User: The target is FAD assembly factor SdhE from Candidatus Glomeribacter gigasporarum: MGFIILIMPHLFTSSLRLLELRRLRWRARRGRLENDLIFERFFSRYETALDGSDIEILRRILALSDDVLSNILLMRIHPEGEWATPEMMRMWARLRSV

The starting antibody Fv is: VH: EVQLQQSGPELVQPGASVKISCKTSGYSSTFYFMHWVKQSHGKSLEWIGGIGTLLGSTSYKQSFKDKATLTVDKSSSTAYMELNSLTSEDSAVYYCATGAYDYWGQGTLVTVSA VL: DILLTQSPAILSVSPGERVSFSCRASQSVYDLLHWFQQRINGSPRLLIEYASKLVSGIPSRFSGSGSGTDFTLTINSVESEDIADYYCQQGFLFPYTFGSGTKLEIK

Modelled complex:
């Protein structure tokens, strides 16, 4: 029952996290070479340190258009509004450091 | 194993320009961003700017925007920094470093005489 | 720009002693604070990334702690090869900035 899943969140979260990470890595291969390379290096360096909130933040970032994403990752524009919250800026910094 | 090999020391006159190279060897496709850092004698490190190694996109500290120009040559795996209109304030050791700062060049001493 | 203030400017300790280096940021940099060692005539060497993650190949006597604005690098048993300058650096906001440095001397 869903109640039991809520009582044991760590076991459920670990399995779900692995599946979500595999889905994110697949989605990050979008055919734009520079972005693909950044995400591949990012996952290689940080994958084991990502928690559930990091995964949600990455899911939101991967919903951006390739052009917007490239401009932010390549430091051509600064993220604004919802893309510049403290948690977002921490993620942008990790992505920009690879 | 990654190595960053910088060009040798430069002794130049005020007003001249210098172009420092930073060649990556041993691992050509995994570095995405290259930092450039200045260290004046006896002083701390100062970030100059950086460059994306694939498309050449740049970001500069404001004080260096008119002083430094960063470029890359992908075919030779070499990044460059050109410093223009040199003054005694530009005398320093200049480093290149990978995006995560885990690999650094050996440094290039630039001395602006008289 | 984010100012990083390191204290003290000089630490003088005996071999085997525990030593701590302080770095304070003018605003929160979360955990995007890195520590570097620079020996005389050498290039900077990354010791600790993201406040507390020991870099591969760095001796386990080095450790880092802190988040937000206050950070500490610790050497739990200083060795003679640790004679160097130590710098903190924030990688949170452009322009990235380095601290003023702390010189470690061995008595």
């Amino acid at each position: 029952m869903g109640f039991i899943i809520l009582i044991m969140p760590h076991l459920f979260t670990s399995s779900l996290r692995l599946l979500e990470l595999r889905r994110l890595r697949w989605r990050a291969r979008r055919g734009r070479l520079e972005n693909d390379l950044i995400f591949e290096r990012f996952f290689s360096r940080y994958e084991t340190a990502l928690d559930g909130s990091d995964i949600e933040i990455l899911r939101r970032i991967l919903a951006l258009s390739d052009d917007v994403l490239s401009n932010i990752l390549l430091m051509r524009i600064h993220p604004e509004g919802e893309w510049a919250t403290p948690e977002m800026m921490r993620m942008w910094a990790r992505l920009r450091s690879v | 194993e990654v190595q960053l090999q910088q060009s040798g020391p430069e002794l130049v006159q005020p007003g001249a320009s210098v172009k420092i190279s930073c060649k990556t060897s041993g691992y050509s496709s995994t570095f995405y961003f290259m930092h450039w850092v200045k260290q004046s004698h006896g002083k701390s490190l100062e970030w100059i700017g950086g460059i994306g190694t694939l498309l050449g996109s740049t970001s500069y500290k404001q004080s260096f925007k008119d002083k430094a120009t960063l470029t890359v040559d992908k075919s030779s795996s070499t990044a460059y920094m050109e410093l223009n209109s040199l003054t005694s304030e530009d005398s320093a050791v200049y480093y290149c470093a990978t995006g995560a700062y885990d690999y650094w060049g050996q440094g290039t001493l630039v001395t602006v005489s008289a | 720009d984010i100012l990083l203030t390191q204290s003290p400017a000089i630490l003088s300790v005996s071999p085997g002693e525990r030593v701590s280096f302080s770095c304070r940021a003018s605003q929160s940099v979360y955990d995007l604070l890195h520590w570097f060692q620079q020996r005389i005539n050498g290039s900077p060497r990354l010791l600790i990334e993201y406040a507390s993650k020991l870099v591969s190949g760095i001796p386990s006597r080095f450790s880092g702690s802190g988040s937000g604005t206050d950070f500490t690098l610790t050497i739990n048993s200083v060795e003679s090869e640790d004679i160097a300058d130590y710098y903190c650096q924030q990688g949170f906001l452009f322009p990235y900035t380095f601290g003023s440095g702390t010189k470690l001397e061995i008595k």

Where do they meet?

Reply: The structures here are computed, and every verdict on binding is a prediction drawn from the modelled interface. Antibody residues carry HC or LC and are numbered sequentially along each chain; all others belong to the target.

The heavy chain starts out against E34, I38, R41 and L74 in helices and M75 and R76 in a loop. The light chain reaches M75, R45, Y46 and residues from P86 to S97, with LC D31 forming salt bridges to R90 and R94.

User: For the first round, would LC F94Y be expected to raise or lower binding?

Reply: Lower it, most likely. LC F94, in CDR-L3, rests against M75. Tyrosine adds a hydroxyl that may suit this greasy spot poorly, though the variant has no reliable pose to confirm that.

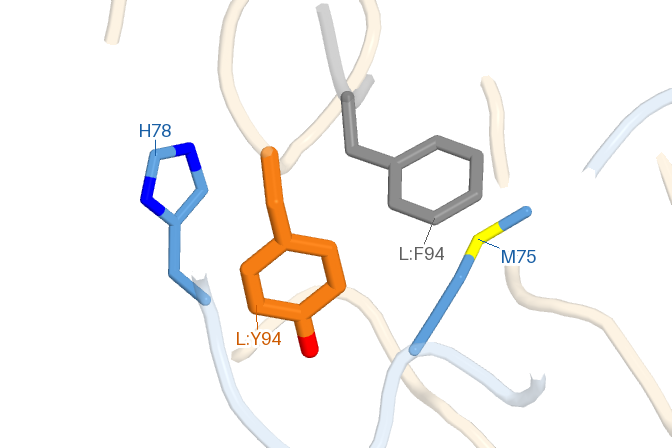
LC F94Y near M75 and H78, with the old side chain gray, the new one orange and target residues blue. Throughout, dashed lines are the polar contacts of just the one model drawn; the text follows the consensus of the predictions, so the two can differ.

User: Does LC Y50R leave binding unchanged?

Reply: No, predicted binding goes down. This CDR-L2 tyrosine hydrogen-bonds to Y46 and S97 and lies against Y46 and R94. The variant's placement is uncertain, but trading the ring for a positive charge near R94 is plausibly unfavorable.

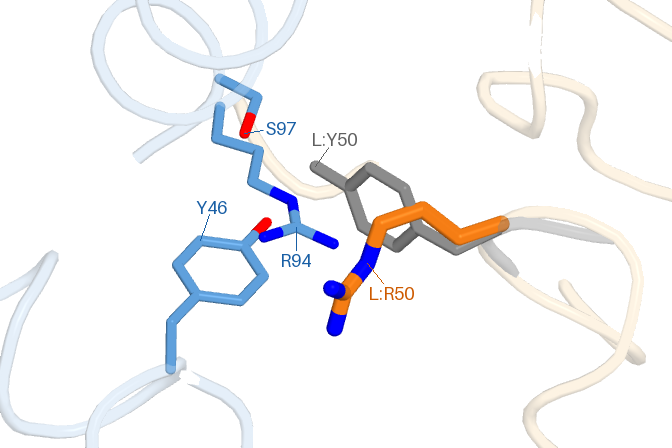
LC Y50R laid onto the earlier pose, with Y46, R94 and S97.

User: I'm worried HC S57G might wreck binding. Should I be?

Reply: Yes, binding is predicted to worsen. In CDR-H2, HC S57 touches L74 and hydrogen-bonds to R76. Glycine has no hydroxyl, so losing that bond may be the cost, although no dependable pose emerges.

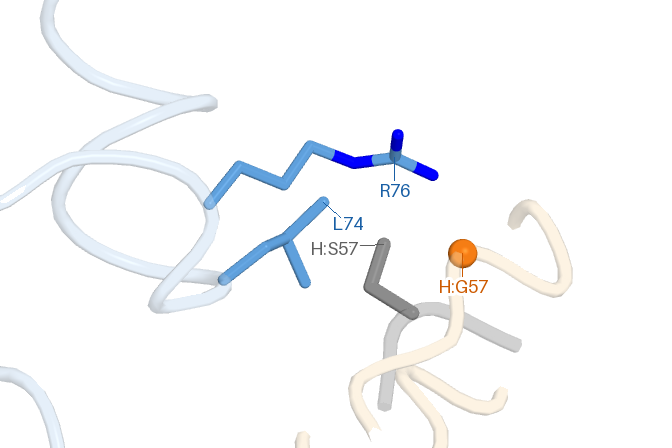
HC S57G beside L74 and R76.

User: How does HC T58S look for binding?

Reply: Poor; modelled binding deteriorates. This CDR-H2 threonine has no steady contact with the target, and the serine variant cannot be placed confidently, so contacts don't explain the drop.

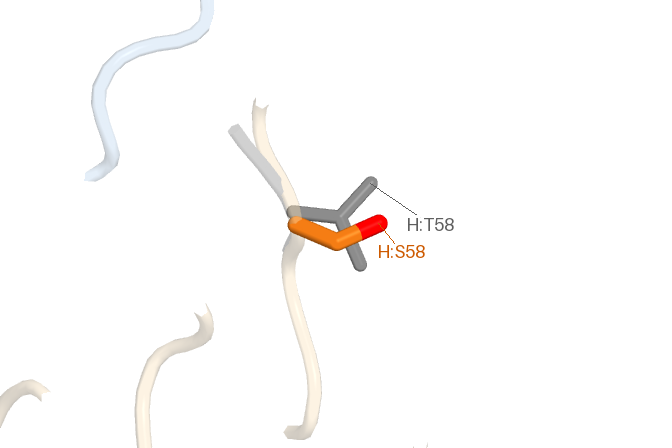
HC T58S, with no target residue close enough to draw.

User: Should LC K53R be avoided?

Reply: Yes, predicted binding drops. LC K53, in CDR-L2, only grazes R45. Arginine keeps the charge on a bulkier tip, and without a trustworthy pose the cause is unclear.

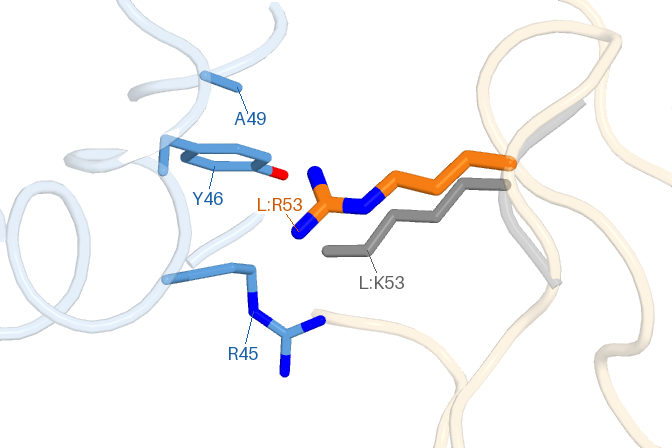
LC K53R laid onto the earlier pose, with R45, Y46 and A49.

User: Would LC F94W disrupt binding?

Reply: No, it is predicted to enhance binding greatly, and this becomes the best design so far. Where phenylalanine met only M75, tryptophan nestles among I72, M75, I77, H78, P79, M89 and R96, with a backbone hydrogen bond to H78. Its broad double ring probably fills this largely hydrophobic pocket better.

The pose shifts too. HC F33 gains contact with L74 and R96, and HC W47 with M75, while HC A100 loses its backbone hydrogen bond to S97.

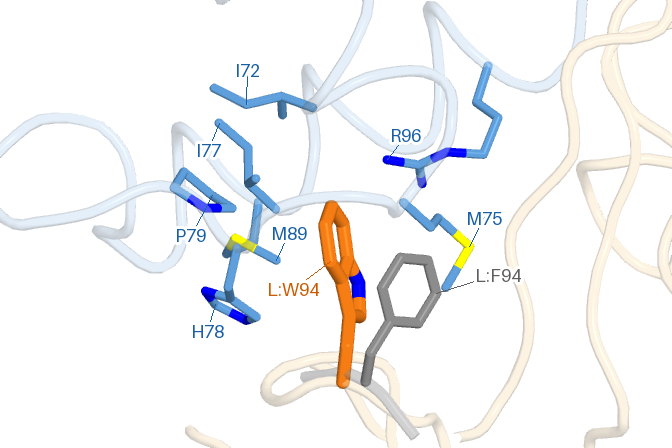
LC F94W, with the old binder laid onto the new pose, among I72, M75, I77, H78, P79, M89 and R96.

User: Would LC Y30I raise or lower binding, relative to that design?

Reply: Lower it, the prediction says. The CDR-L1 tyrosine lies against P86, and isoleucine touches both P86 and R90. New contacts form elsewhere, including a hydrogen bond from HC S59 to the M75 backbone. However, HC Y32 loses its packing and backbone hydrogen bond with V98, and HC F33 leaves R96. Those losses may outweigh the gains.

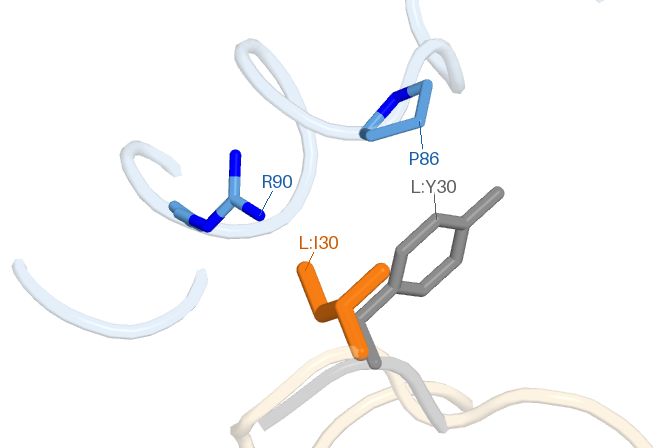
LC Y30I, with the old binder laid onto the new pose, beside P86 and R90.

User: With LC W94 in place, does HC S57G leave binding unchanged?

Reply: No, computed binding goes up, making this the best design so far, with both substitutions carried forward. In the shifted pose the serine touches L74 but no longer hydrogen-bonds to R76, and glycine merely brushes both. With no such bond to lose, the loop may benefit from glycine's small size or flexibility. The same substitution can fare differently once the pose changes.

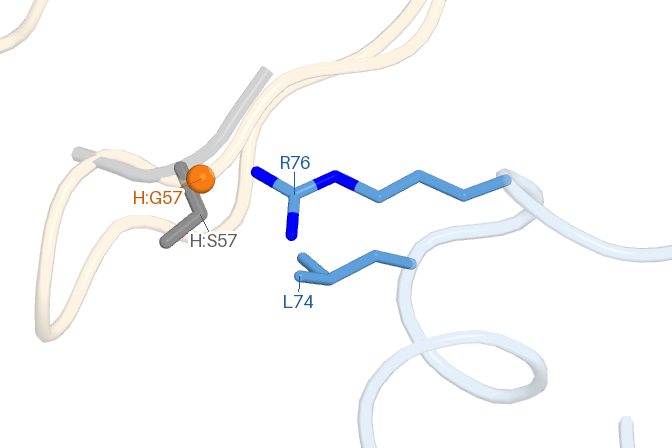
HC S57G next to L74 and R76.

User: Should I worry about LC Y30L?

Reply: Yes, binding is predicted to worsen sharply. Like isoleucine, leucine touches P86 and R90 and brings the same gains elsewhere. HC Y32 again loses its backbone bond with V98, and here also its contacts with E34 and R96. The flat tyrosine ring against P86 may help seat the whole Fv in a way neither aliphatic side chain does.

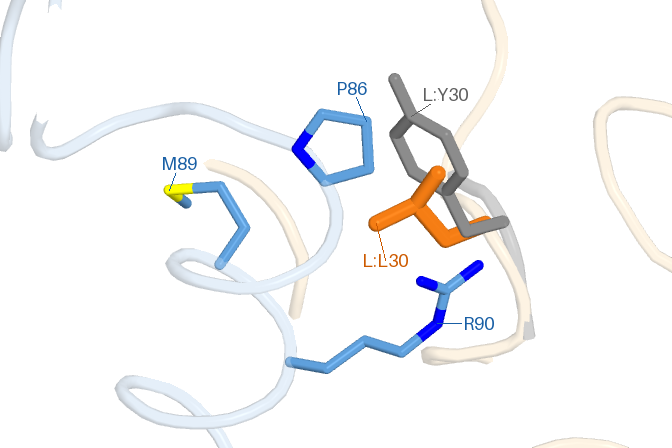
LC Y30L, with the old binder laid onto the new pose, near P86, M89 and R90.

User: How does HC L55F look?

Reply: Unremarkable, with predicted binding about the same. The CDR-H2 leucine leans on E34, and phenylalanine also reaches L33. The extra contact seems to add little, so leucine stays.

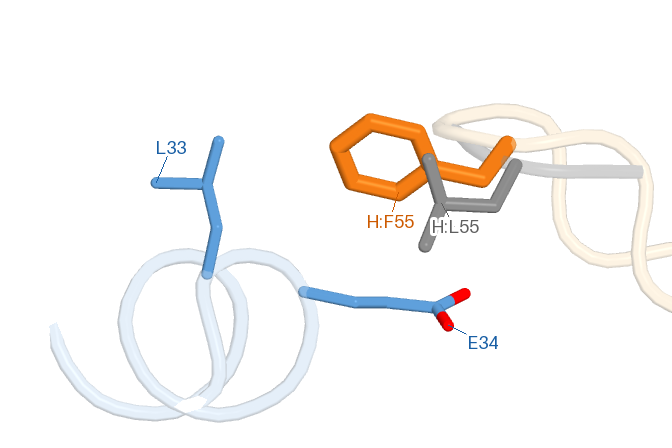
HC L55F beside L33 and E34.

User: Should LC W94L be avoided?

Reply: Yes, predicted binding drops steeply, and no convincing pose remains. Leucine is hydrophobic but probably too small to span the pocket from I72 and M75 to P79 and M89. Given how phenylalanine and tyrosine fared, the site seems to favor tryptophan's particular size and shape.

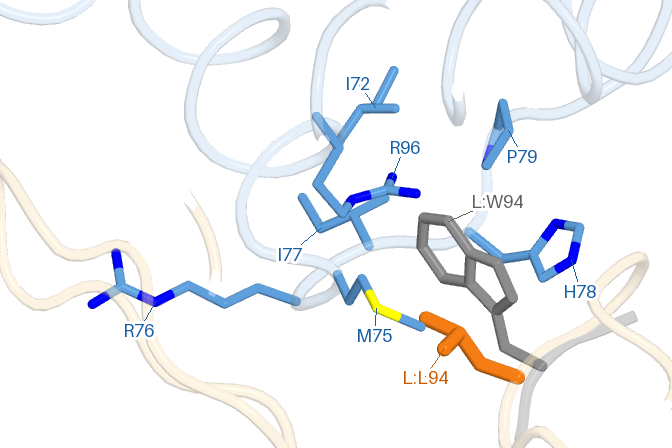
LC W94L laid onto the earlier pose, with I72, M75, I77, H78, P79 and R96.

User: Would HC T30Y disrupt binding?

Reply: No, modelled binding looks undisturbed. This CDR-H1 position hydrogen-bonds to R41 through the backbone, which may be why the side chain matters little. Tyrosine keeps the bond and adds packing against R41 without clear benefit, so threonine stays.

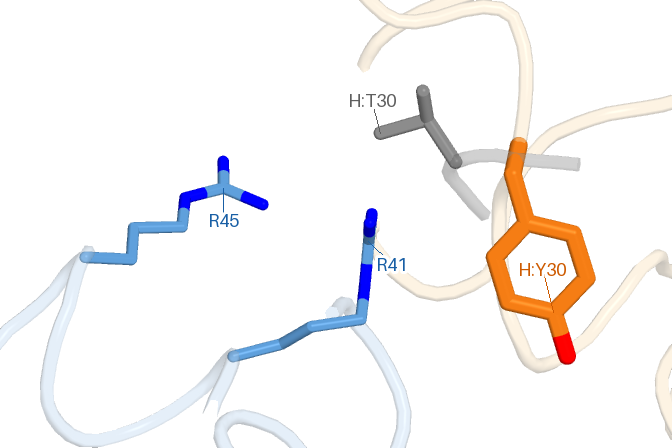
HC T30Y near R41 and R45.

User: Would you expect HC Y32K to raise or lower binding?

Reply: Lower it, most likely by a lot. This CDR-H1 tyrosine sits among E34, I38, L73, R96 and V98, and its backbone hydrogen-bonds to that of V98. Lysine loses that bond, touches only R41 and V98, and puts its positive charge close to R41. Lost packing and repulsion probably both contribute.

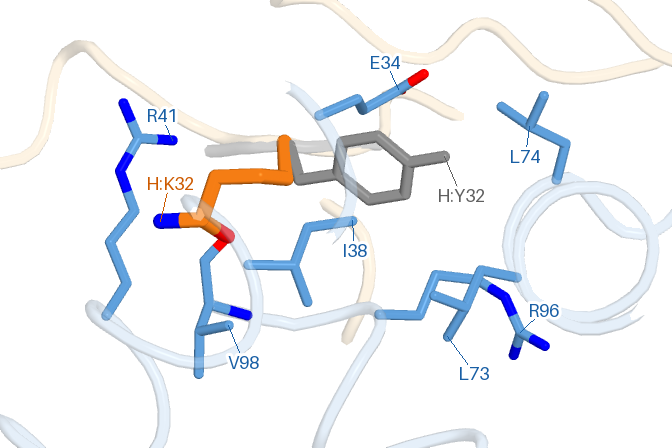
HC Y32K amid E34, I38, R41, L73, R96 and V98.

User: Does HC S29I leave binding unchanged?

Reply: Yes, essentially unchanged in the prediction. Neither residue makes lasting contact with the target from this CDR-H1 position, so the added hydrophobic bulk apparently has nothing to engage. Serine stays.

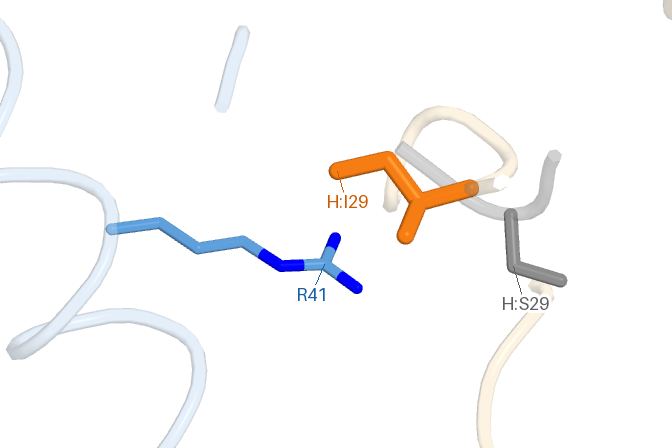
HC S29I with R41.

User: I'm worried HC G99A might hurt binding. Should I be?

Reply: No, it is predicted to leave binding alone. The CDR-H3 glycine skims R96 and S97, and alanine makes fuller contact with both. There seems to be room for a methyl group but little reward, so glycine stays.

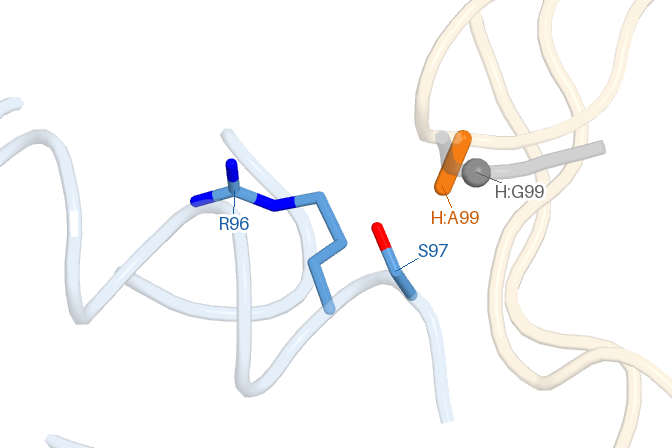
HC G99A beside R96 and S97.

User: How does HC S59I look for binding?

Reply: Very poor; predicted binding deteriorates badly. This CDR-H2 serine hydrogen-bonds to the L74 backbone and tucks against M75 and R76. Isoleucine's side chain cannot make that bond and may crowd the loop, though the pose is too uncertain to tell.

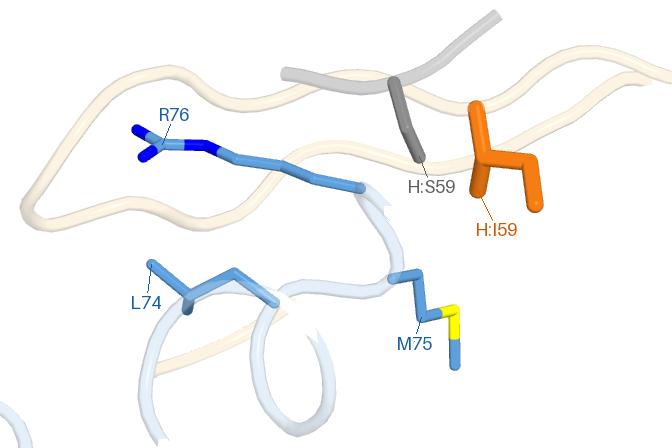
HC S59I with L74, M75 and R76.

User: Should LC F92Y be avoided?

Reply: Not necessarily; it is predicted to be neutral. Either ring rests on M89 from CDR-L3, which probably preserves what matters here. The tyrosine variant adds a backbone hydrogen bond to H78 without clear gain, so phenylalanine stays.

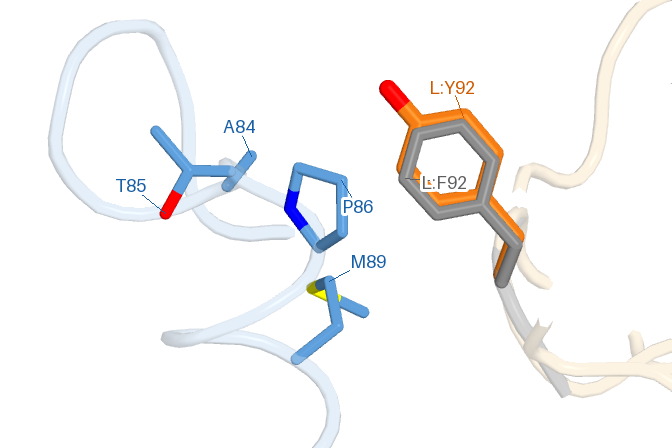
LC F92Y near A84, T85, P86 and M89.

User: Which design comes out best overall?

Reply: The one carrying LC F94W and HC S57G. It is predicted to bind far better than the start, with moderate confidence in the interface.

Its sequence is: VH: EVQLQQSGPELVQPGASVKISCKTSGYSSTFYFMHWVKQSHGKSLEWIGGIGTLLGGTSYKQSFKDKATLTVDKSSSTAYMELNSLTSEDSAVYYCATGAYDYWGQGTLVTVSA VL: DILLTQSPAILSVSPGERVSFSCRASQSVYDLLHWFQQRINGSPRLLIEYASKLVSGIPSRFSGSGSGTDFTLTINSVESEDIADYYCQQGFLWPYTFGSGTKLEIK

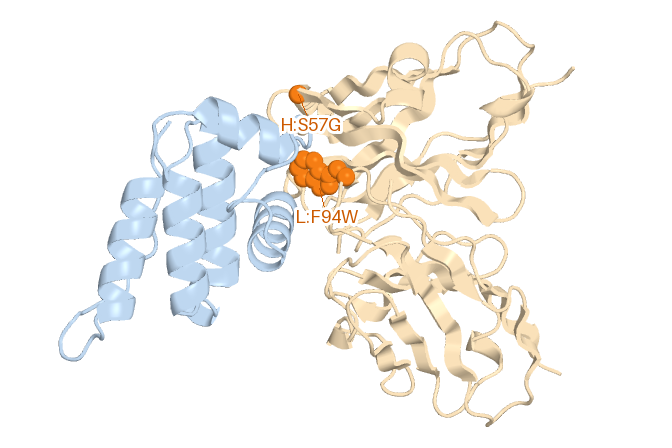
The final complex, with the target pale blue, the binder pale orange and side chains that differ from the start as orange spheres.

User: So what does this target want from a binder?

Reply: Above all, the predictions favor tryptophan at LC 94, filling the pocket around I72, M75, I77, H78, P79, M89 and R96. They also favor tyrosine at HC 32 against I38, L73 and V98, tyrosine at LC 30 against P86, and a small hydrogen-bonding serine at HC 59 beside the L74 backbone. Glycine is preferred at HC 57 in the pose that comes with the tryptophan.

They disfavor smaller side chains at LC 94, isoleucine or leucine at LC 30, hydrophobic bulk at HC 59, and lysine near R41 at HC 32. In the starting pose, arginine at LC 50 or LC 53 and serine at HC 58 also fare worse. HC 29, 30, 55 and 99 and LC 92 tolerate the substitutions tried, but extra contacts there bring no clear predicted gain.